Client: The target is cobalamin biosynthesis protein CbiG from Burkholderiaceae.

Target sequence: MNAPAALRLAVGIGCRRGVSADAIERAVRAALGAHGFGDIAIVASIDTKRNEAGLLGFCERHRLPLHFFSADEIAHAPRTTLSRHARKHLQVDGVCEPCALLAGNAHPLIVPKTIDCDVTVAIAPARRTFASAIR

Starting minibinder: MKKDIKVKVGPDGVVFKDSVNATFLIVVDSDEGVEEYYLPIVVSKRGGEYYAGGNLINPDADSLTDEEAEKVFLRYARKLAKAFKNGEDISKIQ

Structure prediction before any mutation:
Amino acid sequence: MNAPAALRLAVGIGCRRGVSADAIERAVRAALGAHGFGDIAIVASIDTKRNEAGLLGFCERHRLPLHFFSADEIAHAPRTTLSRHARKHLQVDGVCEPCALLAGNAHPLIVPKTIDCDVTVAIAPARRTFASAIR
Amino acid sequence: MKKDIKVKVGPDGVVFKDSVNATFLIVVDSDEGVEEYYLPIVVSKRGGEYYAGGNLINPDADSLTDEEAEKVFLRYARKLAKAFKNGEDISKIQ
Repeated sequence: MNAPAALRLAVGIGCRRGVSADAIERAVRAALGAHGFGDIAIVASIDTKRNEAGLLGFCERHRLPLHFFSADEIAHAPRTTLSRHARKHLQVDGVCEPCALLAGNAHPLIVPKTIDCDVTVAIAPARRTFASAIR
Repeated sequence: MKKDIKVKVGPDGVVFKDSVNATFLIVVDSDEGVEEYYLPIVVSKRGGEYYAGGNLINPDADSLTDEEAEKVFLRYARKLAKAFKNGEDISKIQ
């Protein structure tokens, strides 16, 4: 039976500095609803978060691919209305939706921005996903 | 039609105990211009076996077919798995 690979998900995450992996997991679970972590094809955030231990630990825990977008890439994403200056100063709140859309190669969002304390999450469909056993 | 595909590993790779994450940059150079894709790949080890997953990123680009992208994915997933299995520096993957 095909796994419901029919709907693979791209998860965009924004977070404050120093948030825990558990806080990120709680926020992601709330956004996922009935979907599971097995539906997630990609996690993405802004490149200023490349050294955030909570985000890295969350992705390690769930064995999820993780990609970082630059502020410029996020600024050119579909459906962002914030000015370049505002995006630079509001990046925690403004990054999860463009990251999900960019990473998923798709629109519309499945789950628009949700906020759980210091974590924001958005979910888009993920297209062009691949999987393989490696011998 | 006529295109050149080059791939290089990006700087954001992370090695964990039972998995490795890396993003590959794919540059497609054709007579219509240059397009760039990102291909994040995770390789995970479970029960002595290795599994790879990946996702091709660039929503506006059409210079790679799904077949071509899958071939790149398989090639670099295998390279990433080999480096991970052997404890090699993933930043050196060609």

Consultant: All structures and effects of sequence changes here are computed predictions, not measurements.

Client: What happens to affinity when the binder takes arginine 46 to tryptophan and phenylalanine 73 to valine?

Consultant: Predicted affinity falls sharply. Loop residue Arg46 sits near the like-charged target Arg63, while helical Phe73 rests against target Phe130 and Ala131. The mutant cannot be placed reliably, so neither replacement can be singled out.

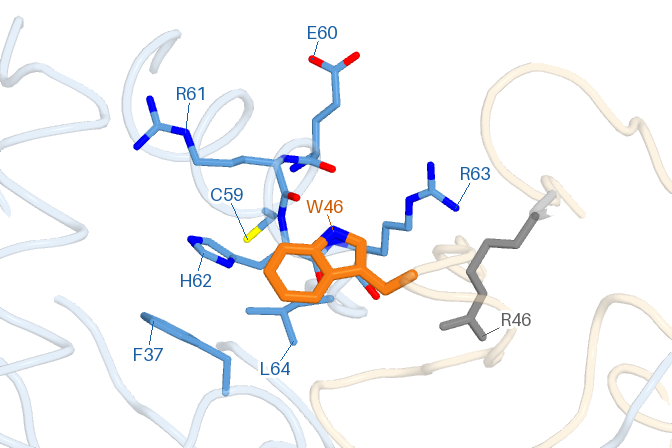
Arginine 46 to tryptophan overlaid on the earlier pose near target Arg63, with old side chain gray, new orange and target blue. Throughout, dashed lines are the polar contacts of just the one model drawn; a bond that most other predictions lack is treated as absent in the text.

Client: Would glutamate 70 to valine with phenylalanine 73 to valine be worth keeping?

Consultant: No, modelled binding declines steeply, with no dependable pose. Both original helix residues touch target Phe130, and valines may be too short to cover its ring.

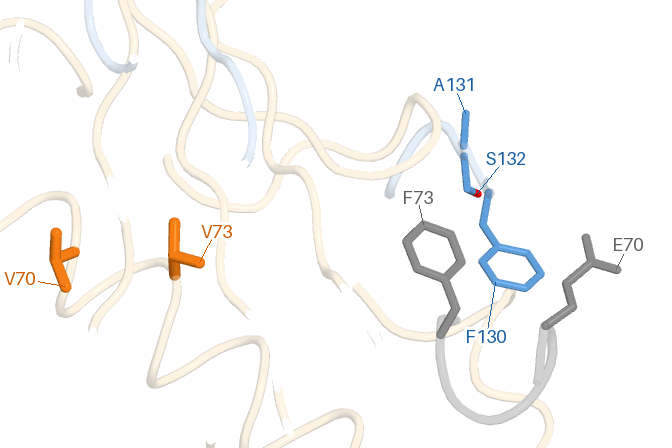
Glutamate 70 and phenylalanine 73 to valine, overlaid near target Phe130.

Client: Characterise valine 42 to aspartate with alanine 77 to glutamine.

Consultant: Severely impaired binding is predicted. Gln77 reaches target Ile134, but Asp42 puts charge against target Leu64 and Pro65, probably a poor match. Binder Asp18 also loses its salt bridge to target Arg63.

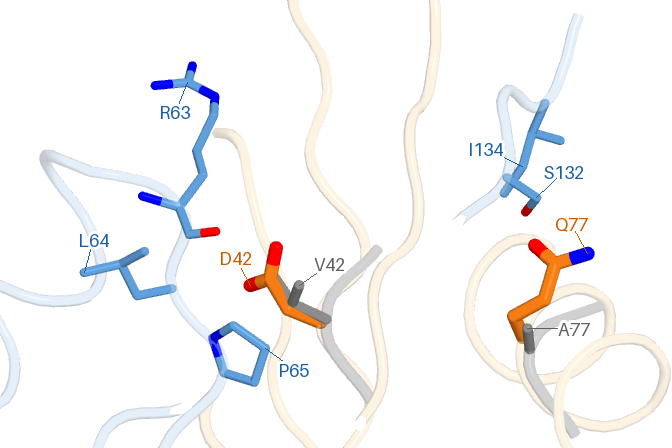
Valine 42 to aspartate and alanine 77 to glutamine, with target Pro65 and Ile134.

Client: How do tyrosine 50 to tryptophan and glycine 53 to phenylalanine alter recognition?

Consultant: Predicted recognition improves, making this the working design. Trp50 keeps the backbone hydrogen bond to target Ile134, while Phe53 lies against target Ala131, which glycine only grazes. That added packing may help, though neither replacement appears alone.

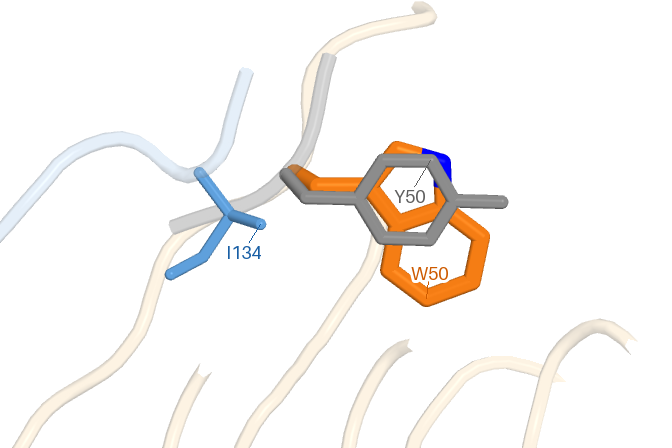
Tyrosine 50 to tryptophan beside target Ile134.

Client: What happens to affinity with arginine 46 to glutamate and aspartate 60 to glutamate?

Consultant: Computed affinity holds steady, so neither is kept. Glu46 turns a like-charge pairing with target Arg63 into a salt bridge, without evident benefit. Loop position 60 makes no lasting contact either way.

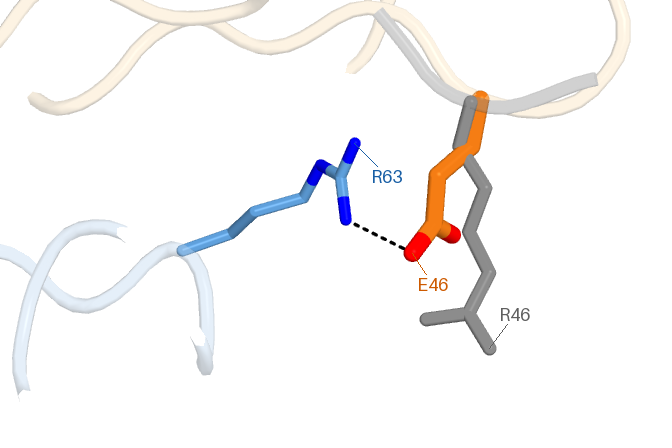
Arginine 46 to glutamate beside target Arg63.

Client: Are tryptophan 50 to tyrosine, asparagine 55 to valine and proline 59 to glutamate worth adopting?

Consultant: Not especially; predicted binding barely changes. Val55 trades a hydrogen bond to target Ala103 for packing against target Ala41. Tyr50 keeps its backbone bond, and Glu59's backbone bonds to target Asn105.

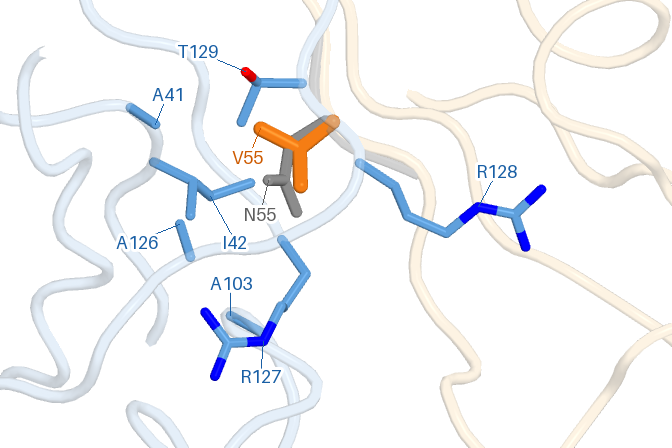
Asparagine 55 to valine among target Ala41, Ile42 and Ala103.

Client: Characterise alanine 52 to lysine, phenylalanine 53 to isoleucine and isoleucine 57 to threonine.

Consultant: Greatly impaired binding is expected, with no credible pose. All three lie on the strand that pairs with the target. Ile57 nestles against target His67, Phe69 and Ala103, where smaller, polar threonine may fit poorly.

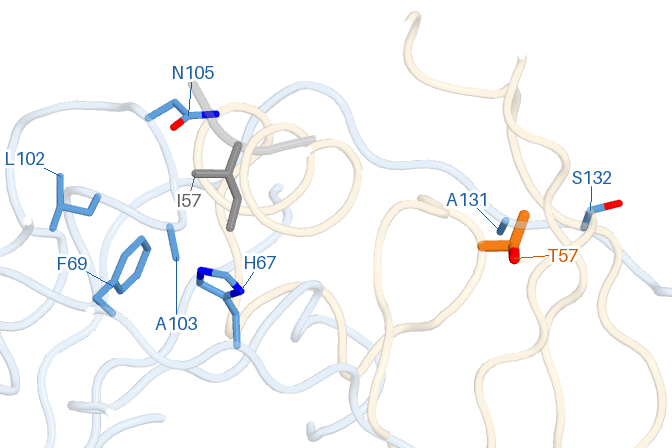
Isoleucine 57 to threonine, overlaid near target His67, Phe69 and Ala103.

Client: How do tyrosine 38 to histidine and alanine 69 to valine alter recognition?

Consultant: Modelled recognition worsens. His38 still touches target His67 but loses tyrosine's packing and hydrogen bond with target Glu73, plausibly through shorter reach. Position 69 stays against target Phe130.

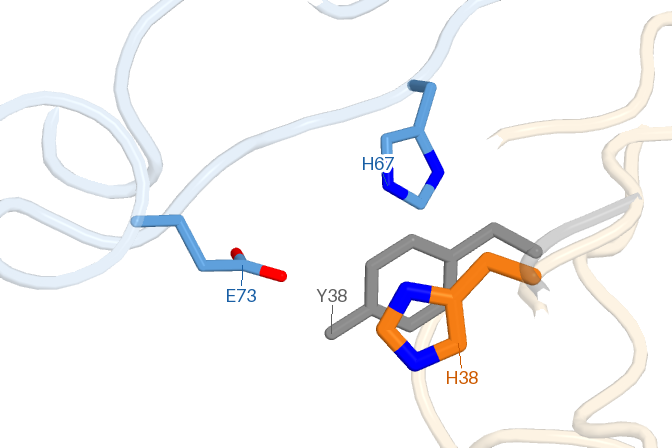
Tyrosine 38 to histidine beside target His67 and Glu73.

Client: What do asparagine 21 to valine and threonine 23 to aspartate do to affinity?

Consultant: Predicted affinity drops heavily. Asn21 hydrogen-bonds to the backbone of target Leu64 and Leu66, and Thr23 to target His67. Both strand positions disengage and the binder shifts, suggesting these bonds help align it.

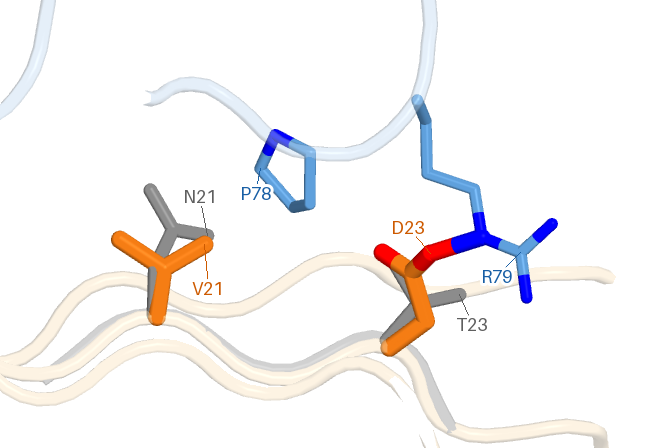
Asparagine 21 to valine and threonine 23 to aspartate near target Pro78 and Arg79, with the old binder overlaid.

Client: Would you keep asparagine 55 to aspartate with aspartate 60 to histidine?

Consultant: Not especially; computed binding hardly moves. Asp55 still touches target Ile42 but lacks the amide that donates a hydrogen bond to target Ala103. His60 merely brushes target Pro78.

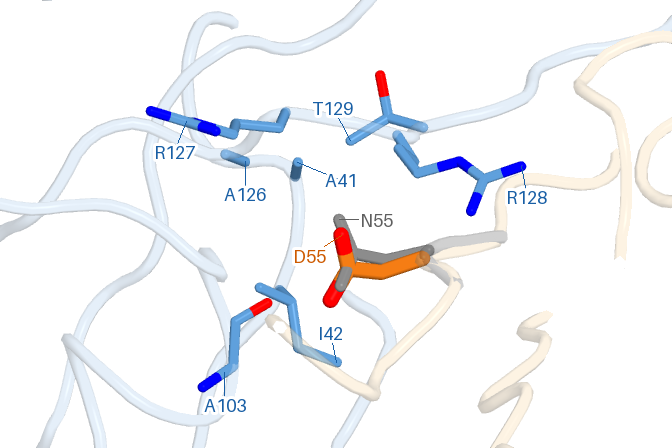
Asparagine 55 to aspartate near target Ile42 and Ala103.

Client: Characterise phenylalanine 16 to isoleucine with leucine 39 to proline.

Consultant: Badly impaired binding is predicted, and placement is uncertain. Phe16 covers target Leu56 and Glu60. Leu39 only skims target Phe130, but proline lacks a backbone NH and could disrupt the binder's strand.

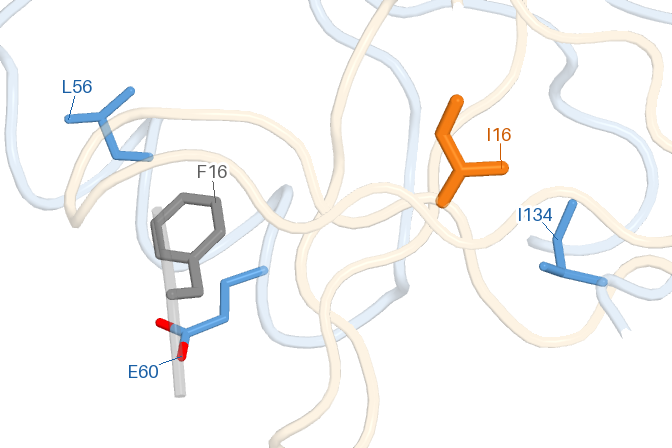
Phenylalanine 16 to isoleucine, overlaid near target Leu56 and Glu60.

Client: How do phenylalanine 16 to leucine and phenylalanine 73 to glutamate affect recognition?

Consultant: Predicted recognition worsens greatly, leaving no trustworthy pose. Glutamate would put charge where a ring meets target Phe130, Ala131 and Ser132. Removing Phe73 repeatedly fares badly, though always alongside another replacement.

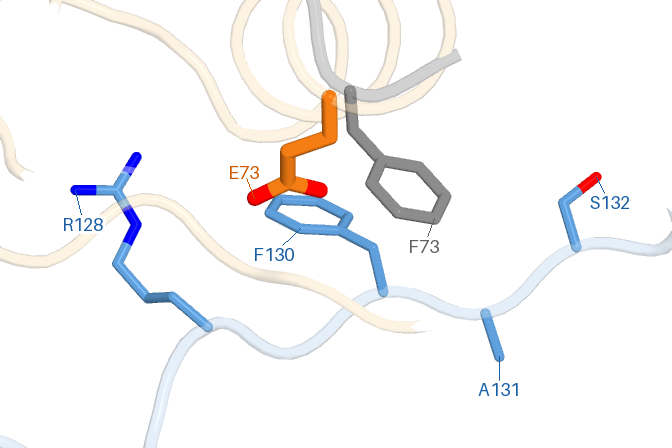
Phenylalanine 73 to glutamate, overlaid near target Phe130 and Ala131.

Client: What happens to affinity with tyrosine 51 to phenylalanine, proline 59 to tyrosine and glutamate 70 to isoleucine?

Consultant: Modelled affinity stays level, and the working design stands. Positions 51 and 70 retain target Ala133 and Phe130 respectively, while 59 moves from target Asn105 to Leu102. Glu70's charge seems dispensable.

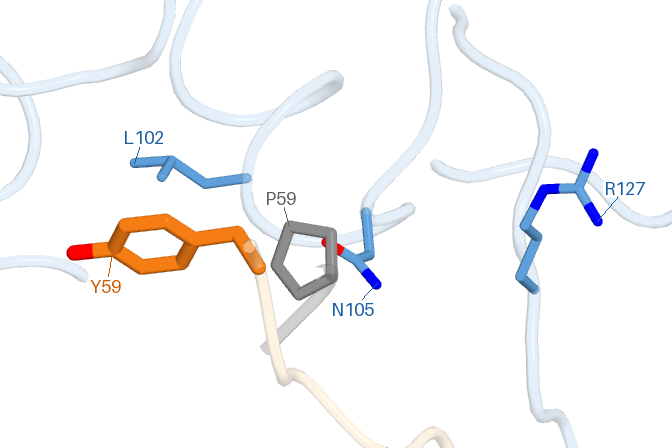
Proline 59 to tyrosine near target Leu102 and Asn105.

Client: Are threonine 23 to serine, glycine 54 to isoleucine and lysine 85 to arginine worth keeping?

Consultant: No, predicted binding declines. Ser23 retains the hydrogen bond to target His67 and Arg85 gains one to target Arg135, but Ile54 loses glycine's backbone pairing with target Phe130, the likeliest cost.

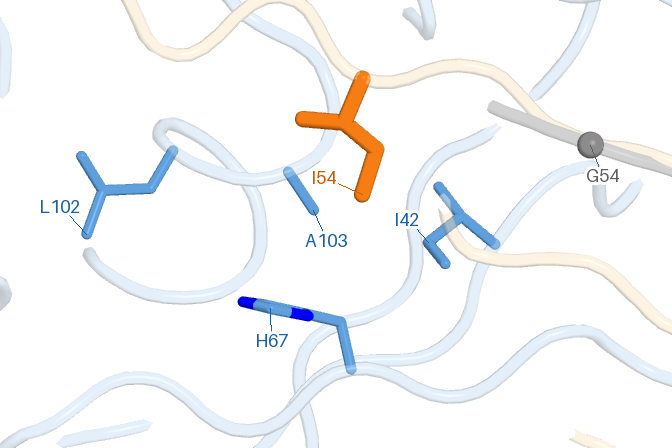
Glycine 54 to isoleucine near target Ile42 and His67, with the old binder overlaid.

Client: Characterise phenylalanine 16 to serine, tryptophan 50 to tyrosine and tyrosine 51 to valine.

Consultant: Strongly impaired binding is expected. Ser16 hydrogen-bonds to target Glu60 but leaves target Leu56, and Val51 scarcely reaches target Ala133. Tyr50 keeps its backbone bond, while binder Thr23 loses its bond to target His67. Reduced aromatic packing may loosen the fit.

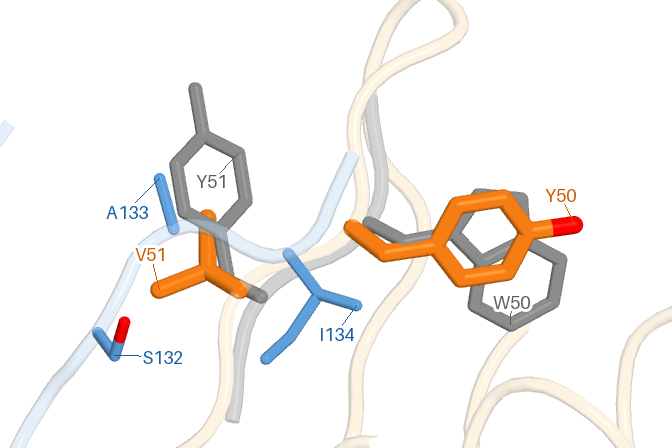
Tryptophan 50 to tyrosine and tyrosine 51 to valine, with target Ala133 and Ile134.

Client: How do aspartate 12 to proline and glycine 54 to isoleucine alter recognition?

Consultant: Computed recognition is far worse. Pro12 exchanges a salt bridge with target Arg50 for a backbone hydrogen bond, and Ile54 again loses the pairing with target Phe130.

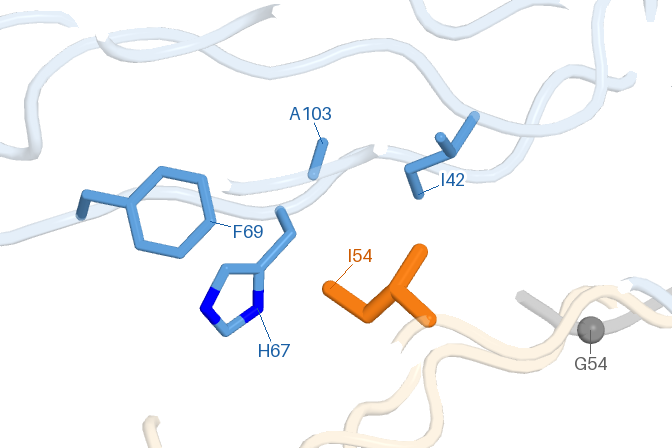
Glycine 54 to isoleucine near target Ile42 and Phe69, with the old binder overlaid.

Client: What do glycine 54 to aspartate and alanine 77 to valine do to affinity?

Consultant: Predicted affinity plunges, and no reliable pose emerges. Ala77 only grazes target Ile134, whereas Gly54 pairs with target Phe130. There may be little room for a side chain at 54, although Val77 could contribute.

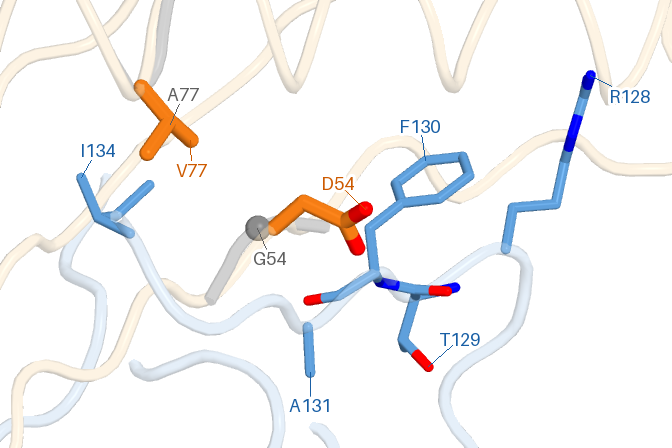
Glycine 54 to aspartate and alanine 77 to valine, overlaid near target Phe130 and Ile134.

Client: Would alanine 52 to tryptophan with aspartate 60 to lysine be worth keeping?

Consultant: Yes, modelled binding improves, and this becomes the working design. Trp52 preserves the backbone bond to target Ser132 and extends its packing from target Ile134 across Phe130, Ala131 and Ser132. Lys60 makes no lasting contact, so the broad ring is the likelier, unproven, cause.

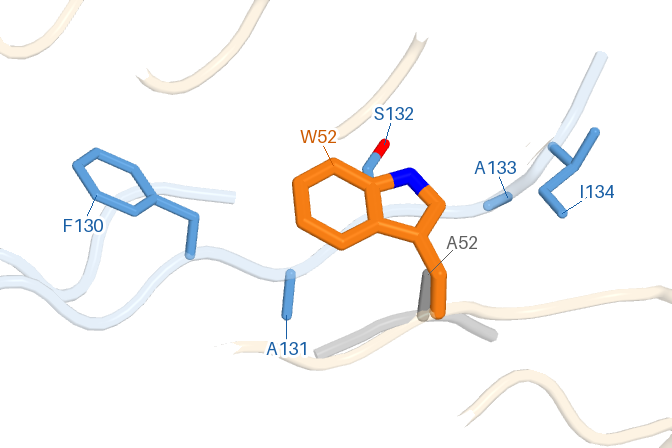
Alanine 52 to tryptophan beside target Phe130, Ser132 and Ile134.

Client: Characterise lysine 45 to alanine, phenylalanine 53 to alanine and asparagine 55 to glutamine.

Consultant: Improved binding is predicted, so all three stay. Gln55 keeps the bond to target Ala103 and bonds to the backbone of target Arg127 in place of Thr129. Ala45 loses a faint contact with target Arg63, and binder Arg46 gains bonds to the backbone of target Glu60 and Arg61. Yet Ala53 sheds much packing, retaining only target Pro65, so contacts only partly explain the gain.

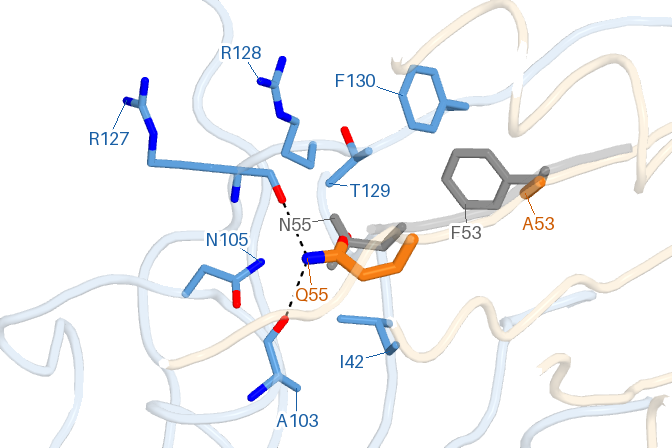
Asparagine 55 to glutamine and phenylalanine 53 to alanine, with target Ile42, Ala103 and Arg127.

Client: Which design is best overall?

Consultant: That last mutant, predicted to bind far better than the start. It carries Ala45, Trp50, Trp52, Ala53, Gln55 and Lys60.

Final sequence: MKKDIKVKVGPDGVVFKDSVNATFLIVVDSDEGVEEYYLPIVVSARGGEWYWAGQLINPKADSLTDEEAEKVFLRYARKLAKAFKNGEDISKIQ

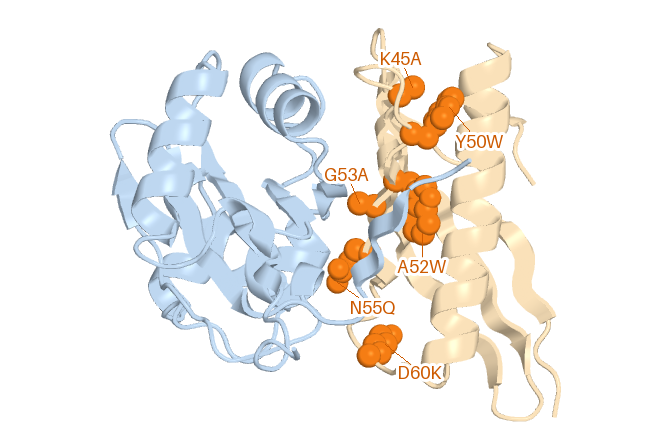
The final complex, target pale blue and binder pale orange, with changed side chains as orange spheres.

Client: What does this target want from a binder?

Consultant: The predictions favor a strand whose positions 52, 54 and 56 pair with the backbone of target Ser132, Phe130 and Arg128, with tryptophan at 52 and glycine at 54. Around it, they favor hydrophobic bulk: binder Phe73 on target Phe130, Ile57 by target Phe69, and Phe16 on target Leu56. They also favor hydrogen bonds from binder Asn21 to the target backbone, Thr23 to target His67, and Tyr38 to target Glu73.

Binder positions 55, 59 and 60 appear tolerant. The predictions argue against bulk at 54, aspartate at 42, proline within strands, and shrinking the aromatic anchors, though each lesson is inferred from combined replacements.